The target was a Sel1 repeat family protein from Opitutae.

Target sequence: MKCLIPIIIIVVASLGPSHRLGATEDANDFIGPVLAAADSGNATAQALVGTMYYYGYGLNQDYKKAFFWYKLAAEFGEVSAQATLGRMYYLGHAVRQDLVQAHKWYDIASINGHEDAGSYRHRVSEKMSHDQIIEAQELAASWIYKFKN

Starting binder sequence: QKKKDDDDDEDDEMVAENFKFAVKKLDLKDLEKFLELLKRIQKNSSNGPNSRILESFIRIVERVRDRKKKQ

Backbone model:
Amino acid sequence: MKCLIPIIIIVVASLGPSHRLGATEDANDFIGPVLAAADSGNATAQALVGTMYYYGYGLNQDYKKAFFWYKLAAEFGEVSAQATLGRMYYLGHAVRQDLVQAHKWYDIASINGHEDAGSYRHRVSEKMSHDQIIEAQELAASWIYKFKN
Amino acid sequence: QKKKDDDDDEDDEMVAENFKFAVKKLDLKDLEKFLELLKRIQKNSSNGPNSRILESFIRIVERVRDRKKKQ
């Protein structure tokens, strides 16, 4: 069974961002272009849009939309989004707190070169059982294998 | 020992470092536009609960912009 390679390029153009831009009174020269880049698959732009939703910078604060964009960026290998996704699982923002998923994504980010994710992973592991740590490590290895293939 | 429970301070540092990584990929024109956006938000949010984090983000964008100007 081939894994579906999800290139979700299109559907966002139907109603979402352009409708929301029409609703904002004071569209900035940054917001429109970064949303368009995120819609077209730019993982750096996706991570930035995730941050803008997370804190309400130029967009109405919305943890669920932040999670959507961070997860998309993380799945495409954006390293800062991988660490941030781990943080969202650790804090329970937009998703129920899940230490196994937090450890998994910090582990992935660390392997992909995030300088601080190993330290974050360690702090999560202090709250986990040995079996939970093994599960998280197996999930991270599985993700990395799938990402490479 | 309370070192284990300073998650909030660690969160601020982690969020700032993750933000810096993404911001470094912006060109100078986009950095100036983003900085203008953040400063406008800061001015309009005189008592915002996240004013410390926003101030940190502004500093990060300013620092990245200034480094690109030196190149």

All structures and binding effects described here were predicted by computation rather than measured.

## Variant 1: N18→Q/F19→T

In the binder's first helix, N18 hydrogen-bonded to target T84 and H114, and F19 rested against target T51. Mutating both was expected to reduce affinity greatly, so the starting design remained the reference. No reliable binding arrangement emerged. Lengthening the amide, removing the aromatic ring, or both may have disturbed the fit.

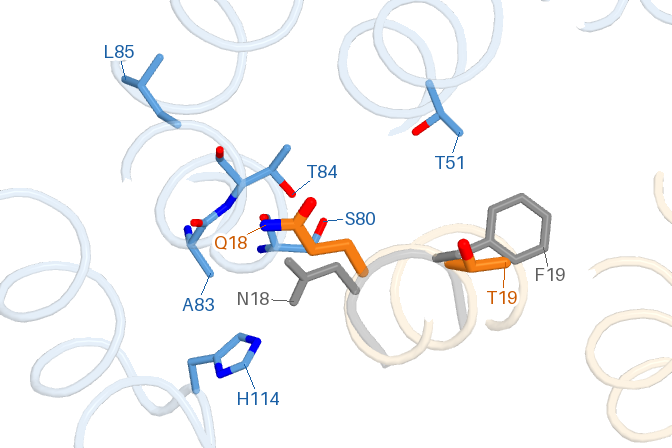
N18→Q/F19→T overlaid on the reference pose near target T51, T84 and H114, with old side chains gray, new ones orange and target residues blue. Dashes in these pictures mark polar contacts in a single prediction; only those that persist from model to model count as bonds in the text.

## Variant 2: L38→I

L38, in the binder's second helix, lay against target Y57. Isoleucine was expected to reduce affinity sharply, and the complex could not be modelled with confidence. Since the two residues are isomers, shape probably mattered more than hydrophobicity.

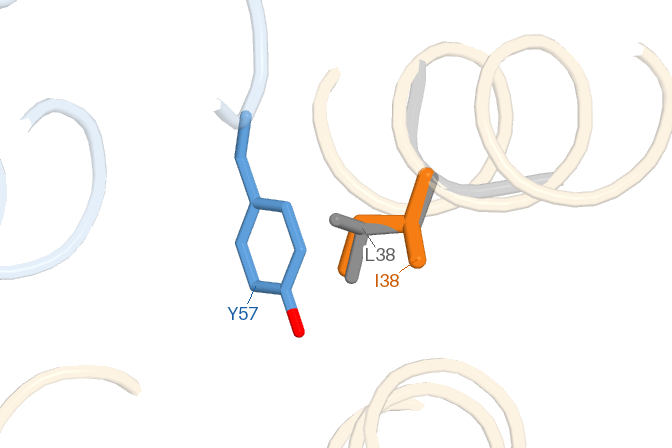
L38→I overlaid on the reference pose beside target Y57.

## Variant 3: V15→A/R40→K

Binder V15 touched target Y55 and R87, while R40, in the second helix, hydrogen-bonded to the backbone of target D26. The pair was expected to reduce affinity substantially. Its placement was uncertain, and neither the smaller alanine nor the loss of arginine's guanidinium could be singled out.

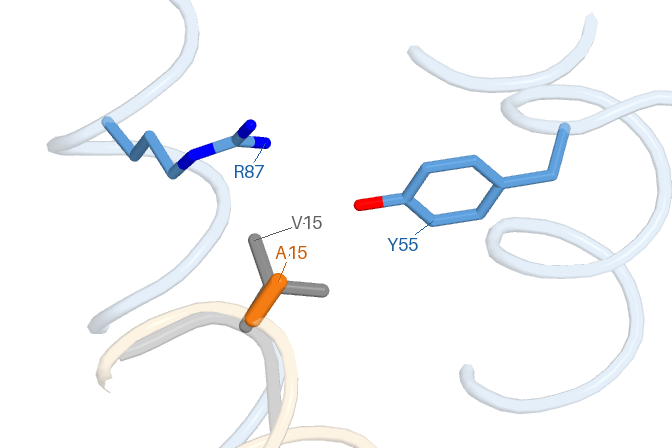
V15→A overlaid on the reference pose near target Y55 and R87.

## Variant 4: N18→Q

Here only binder N18, the partner of target T84 and H114, was changed. A large reduction in affinity was expected, again without a dependable pose. Glutamine keeps the amide but extends it by a methylene, suggesting that this site required a short side chain.

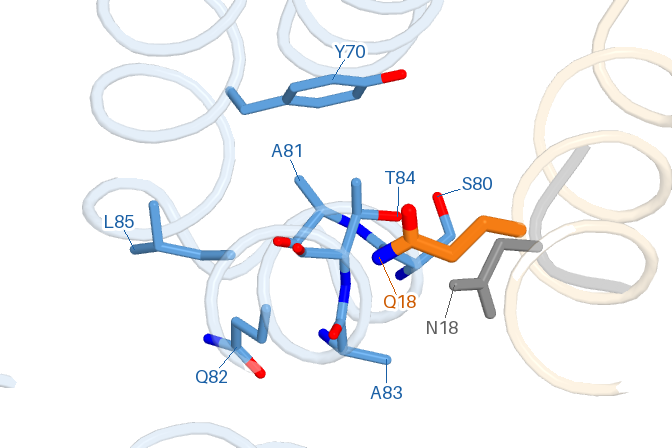
N18→Q overlaid on the reference pose near target S80, A83 and T84.

## Variant 5: N18→D/R40→K

These mutations altered the binder's hydrogen-bonding partners for target T84 and H114 (N18) and for the target D26 backbone (R40). They were expected to reduce affinity, and the pose was unreliable. R40→K had now appeared in two unfavorable variants, though never alone.

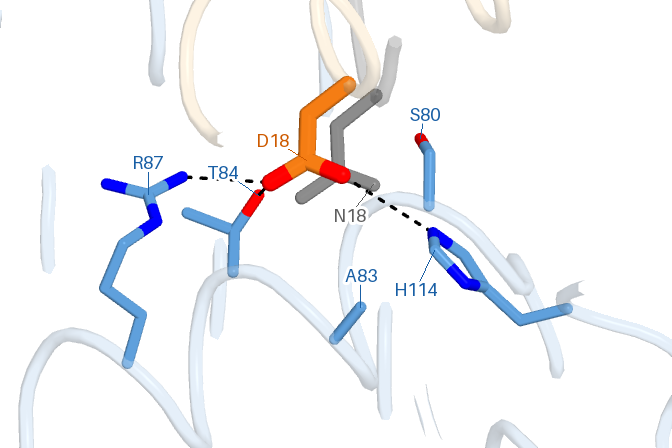
N18→D near target S80, T84 and H114.

## Variant 6: N18→D/A22→T

The substitution of binder N18, beside target T84 and H114, was next paired with one at A22, which touched target L48 a helical turn away. This combination was expected to enhance affinity greatly and became the reference.

D18 retained the hydrogen bonds and also contacted target S80. T22 stayed against L48 and hydrogen-bonded to S80. Aspartate preserves asparagine's length and threonine fills more space than alanine, so either may have helped. The contrast with variant 5 showed that aspartate's outcome depended on the accompanying mutation.

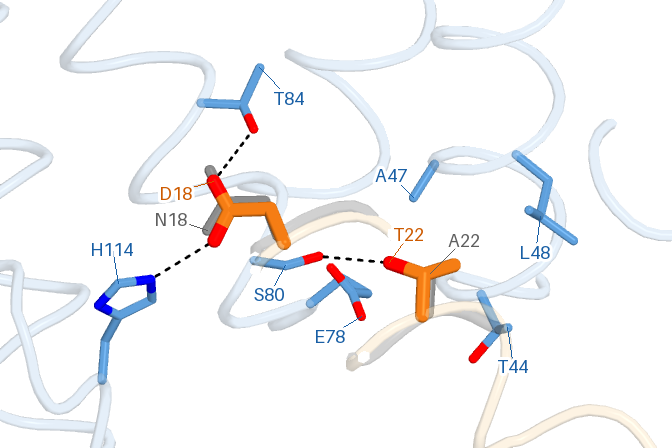
N18→D/A22→T near target L48, S80, T84 and H114.

## Variant 7: L37→R/F57→Y

Binder L37, in the second helix, contacted target I31 and G58, and binder F57, in the third, met target Y55 and Y57. Affinity was expected to fall steeply, with no trustworthy model of the complex. A charge in a nonpolar contact or an added hydroxyl among crowded rings could have been responsible.

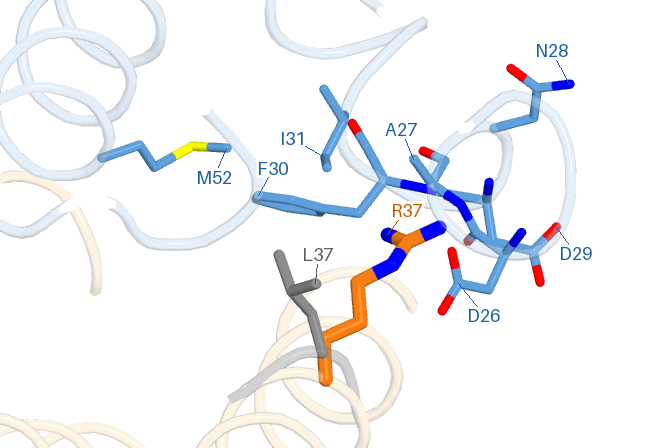
L37→R overlaid on the reference pose near target D29, F30 and I31.

## Variant 8: K33→R/F57→H

Binder K33 lay against target D29 and F30, and binder F57 against target Y55 and Y57. The new pair was expected to enhance affinity and was carried forward.

R33 touched F30, while H57 kept both tyrosine contacts and hydrogen-bonded to target Y57. A small ring able to both pack and hydrogen-bond plausibly suited the tyrosines, although its contribution was not isolated. Elsewhere, binder D18 lost contact with target S80, and binder E17 approached the like-charged target D116.

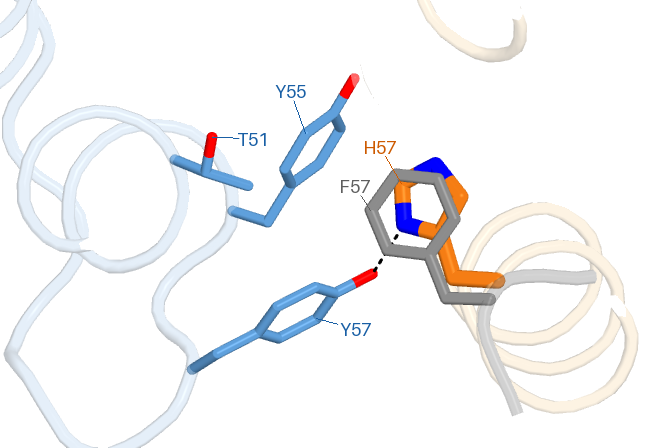
F57→H beside target T51, Y55 and Y57.

## Variant 9: T22→L

Binder T22 contacted target A47 and L48 and hydrogen-bonded to target S80. Leucine was expected to enhance affinity, making this variant the reference. It kept the nonpolar contacts and gave up the hydrogen bond. Fuller hydrophobic packing, perhaps aided by leucine's greater helix propensity, apparently outweighed that loss.

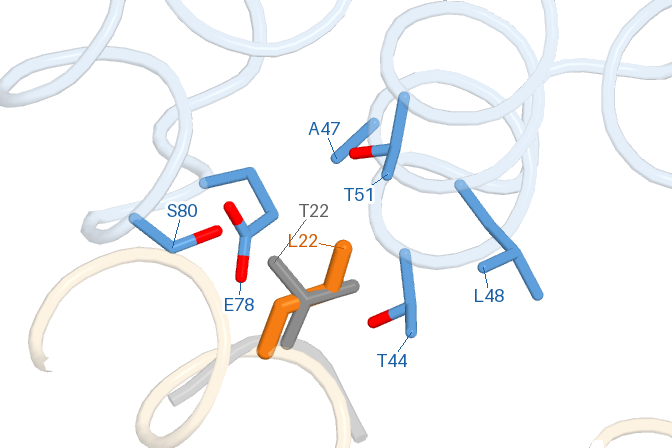
T22→L near target A47, L48 and S80.

## Variant 10: F21→V/I41→F

F21, in the binder's first helix, touched target V79, S80 and H114, while I41, in the second, touched target Y57. Affinity was expected to stay about the same, and the reference was kept.

V21 made no persistent contact, whereas F41 reached target G56 as well as Y57. Binder L22 gained target T44, and binder F34 lost target Y57. These gains and losses may have cancelled.

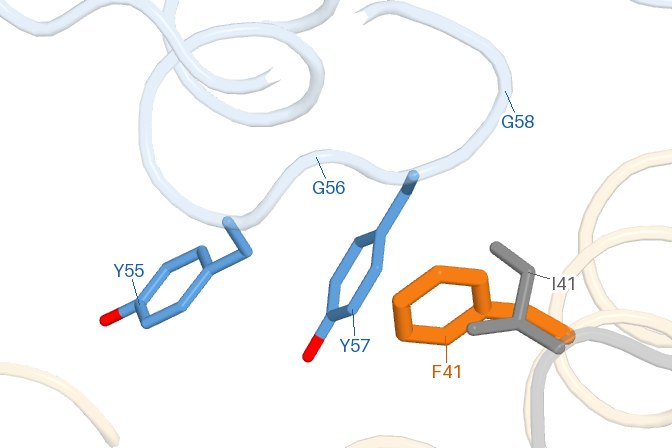
I41→F beside target G56 and Y57.

## Variant 11: F21→K/L22→A

Binder F21 covered target V79, S80 and H114, and its neighbor L22 covered target A47 and L48. Replacing both was expected to reduce affinity.

K21 retained only S80 and A22 only L48. Binder F34 also lost target L48, although binder L26 and D30 gained target F30. Thinner hydrophobic packing along the first helix was a likely cause, consistent with the benefit of leucine in variant 9.

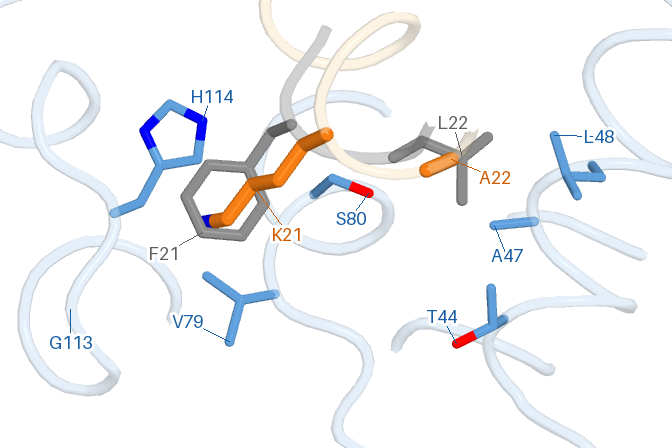
F21→K/L22→A near target A47, L48, V79, S80 and H114.

## Variant 12: P49→Q

P49 sat in a binder loop without lasting target contact. Glutamine was expected to leave affinity essentially unchanged and was not adopted. It also stayed clear of the target, which probably explained the tolerance.

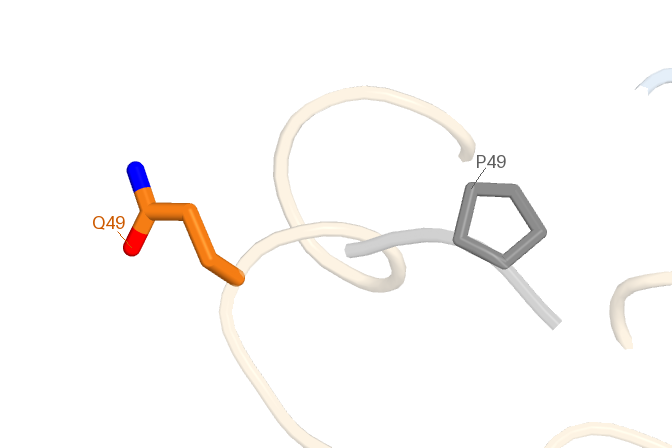
P49→Q, with the old binder overlaid on the new pose and no target residue close enough to draw.

## Variant 13: L37→I

Binder L37 rested against target I31 and G58. Its isomer was expected to reduce affinity. I37 contacted target F30 in place of those residues, suggesting that, as at position 38, branching next to the backbone fitted less well than leucine's shape.

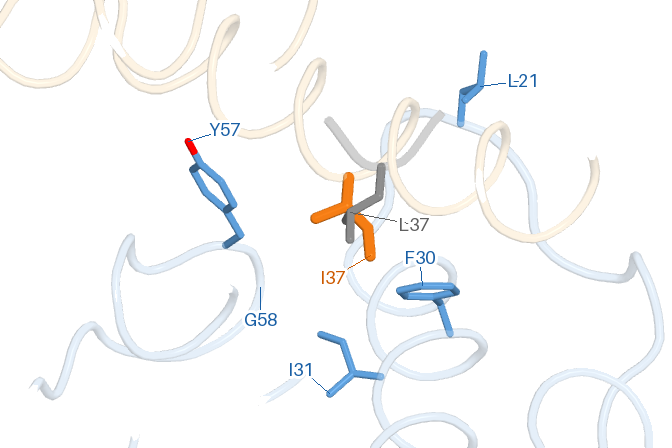
L37→I near target F30, I31 and G58.

## Variant 14: M14→L/E36→R

M14, in the binder's first helix, lay against target R87 and Y120, while E36, in the second, had no stable target partner. No appreciable change in affinity was expected, and the reference stood. L14 kept only Y120, and R36 stayed off the interface. Methionine's contact with R87 therefore seemed to contribute little.

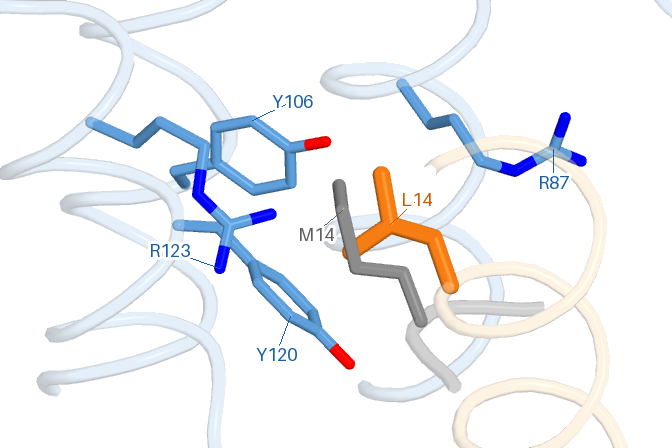
M14→L near target R87, Y106 and Y120.

## Variant 15: V15→I/L54→K

Binder V15 touched target R87, and L54, in the third helix, touched target Y57. Together the mutations were expected to reduce affinity.

I15 added target Y55. K54 lay against Y55 and formed a backbone-mediated hydrogen bond with Y57, while binder I53 shifted from Y55 to Y57. The new contacts did not explain the decline, although crowding or a charge beside the rings might have contributed.

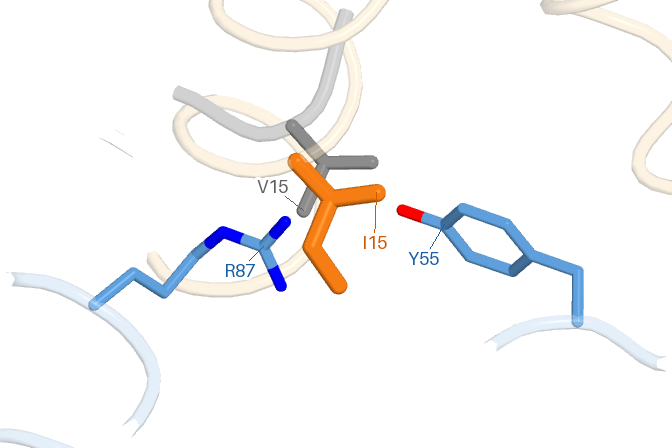
V15→I beside target Y55 and R87.

## Variant 16: E10→K/E13→D

In the binder's first helix, E10 only grazed target R123, as E13 did target Y120. Affinity was expected to remain similar, so neither mutation was kept.

K10 lay against R123 despite their shared positive charge, D13 remained marginal, and binder D18 lost its hydrogen bond to target T84. Tolerance of the charge reversal suggested that position 10 contributed little electrostatically.

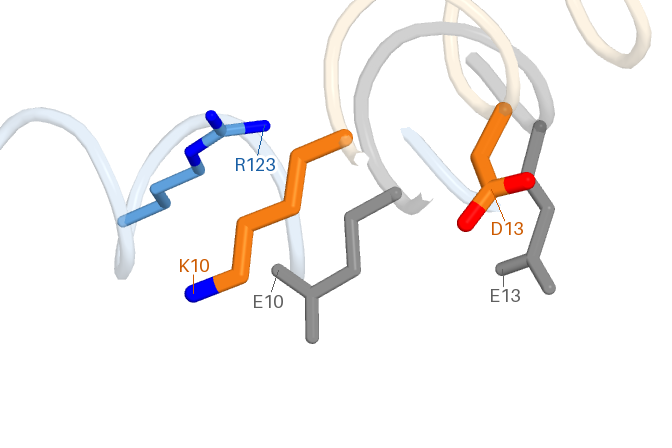
E10→K/E13→D with target R123.

## Variant 17: M14→Q/F21→I

Binder M14 contacted target R87 and Y120, and binder F21 contacted target V79, S80 and H114. This pair was expected to enhance affinity and replaced the reference.

Q14 kept methionine's contacts, added target Y106, and hydrogen-bonded to Y106 and the backbone of target A83. I21 retained S80 and H114. Binder E10 and L22 gained contact with target R123 and T44, respectively, while binder D18 lost its bond to target T84. Glutamine probably satisfied polar groups that methionine and leucine could not, but the gain could not be assigned to it alone.

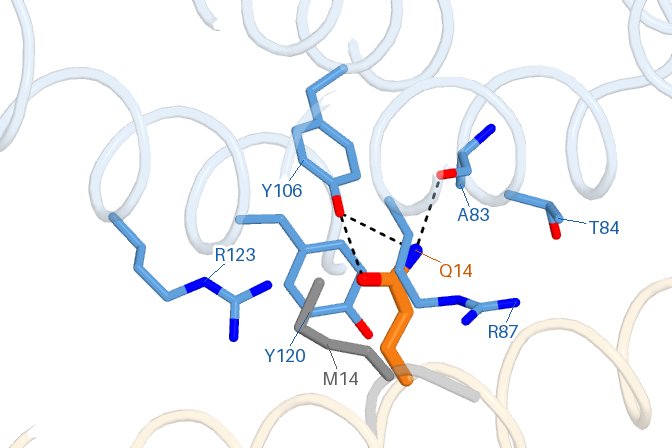
M14→Q near target A83, R87, Y106 and Y120.

## Variant 18: V15→S/L54→I

Binder V15 lay against target R87, and binder L54 against target Y57. The expected effect on affinity was negligible, and the reference was retained. S15 only brushed target Y55 and R87, while I54 preserved the Y57 contact. Close packing at position 15 thus appeared dispensable in this background, and position 54 accepted another aliphatic residue.

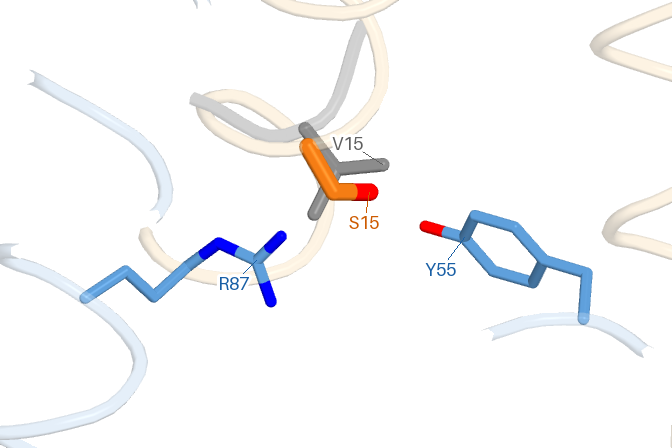
V15→S near target Y55 and R87.

## The final design

Variant 17 was the best design overall. It carried M14→Q/N18→D/F21→I/A22→L/K33→R/F57→H, had a confidently modelled interface, and was expected to bind far more strongly than the starting design.

Final binder sequence: QKKKDDDDDEDDEQVAEDFKILVKKLDLKDLERFLELLKRIQKNSSNGPNSRILESHIRIVERVRDRKKKQ

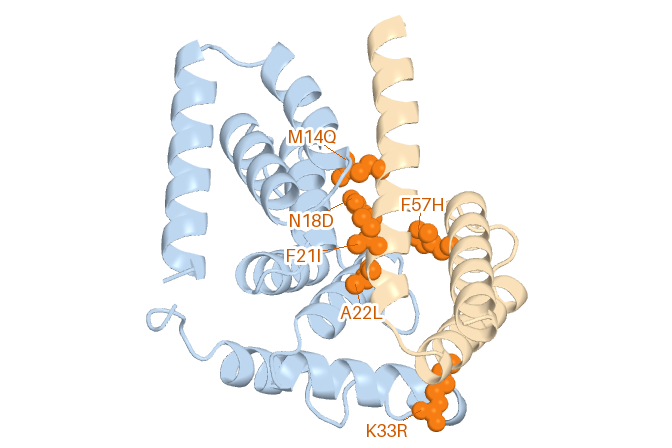
The final complex, with the target pale blue, the binder pale orange and the mutated side chains shown as orange spheres.

Along the binder's first helix, the predictions favored polar residues followed by hydrophobic ones. Glutamine at 14 bonded to target A83 and Y106, and a short residue at 18, finally aspartate, bonded to target H114. F19 and I21 supplied packing, and leucine at 22, against target T44, A47 and L48, gave the only gain traced to a single mutation. Binder D7, E10, D11 and K25 formed salt bridges with target K127, R123, R87 and E78, respectively, although their individual value was not established.

On the other helices, the predictions favored nonpolar coverage of target F30, I31, Y55 and Y57, supplied by binder F34, L37, L38, I41, I53 and L54. Histidine at binder position 57, hydrogen-bonded to target Y57, was favored together with arginine at 33.

The clearest substitutions to avoid were glutamine at 18 and isoleucine at 37 or 38, each expected to reduce affinity on its own. Lysine at 21, 40 or 54, arginine at 37 and tyrosine at 57 were among those disfavored only as part of pairs, and warranted more tentative caution.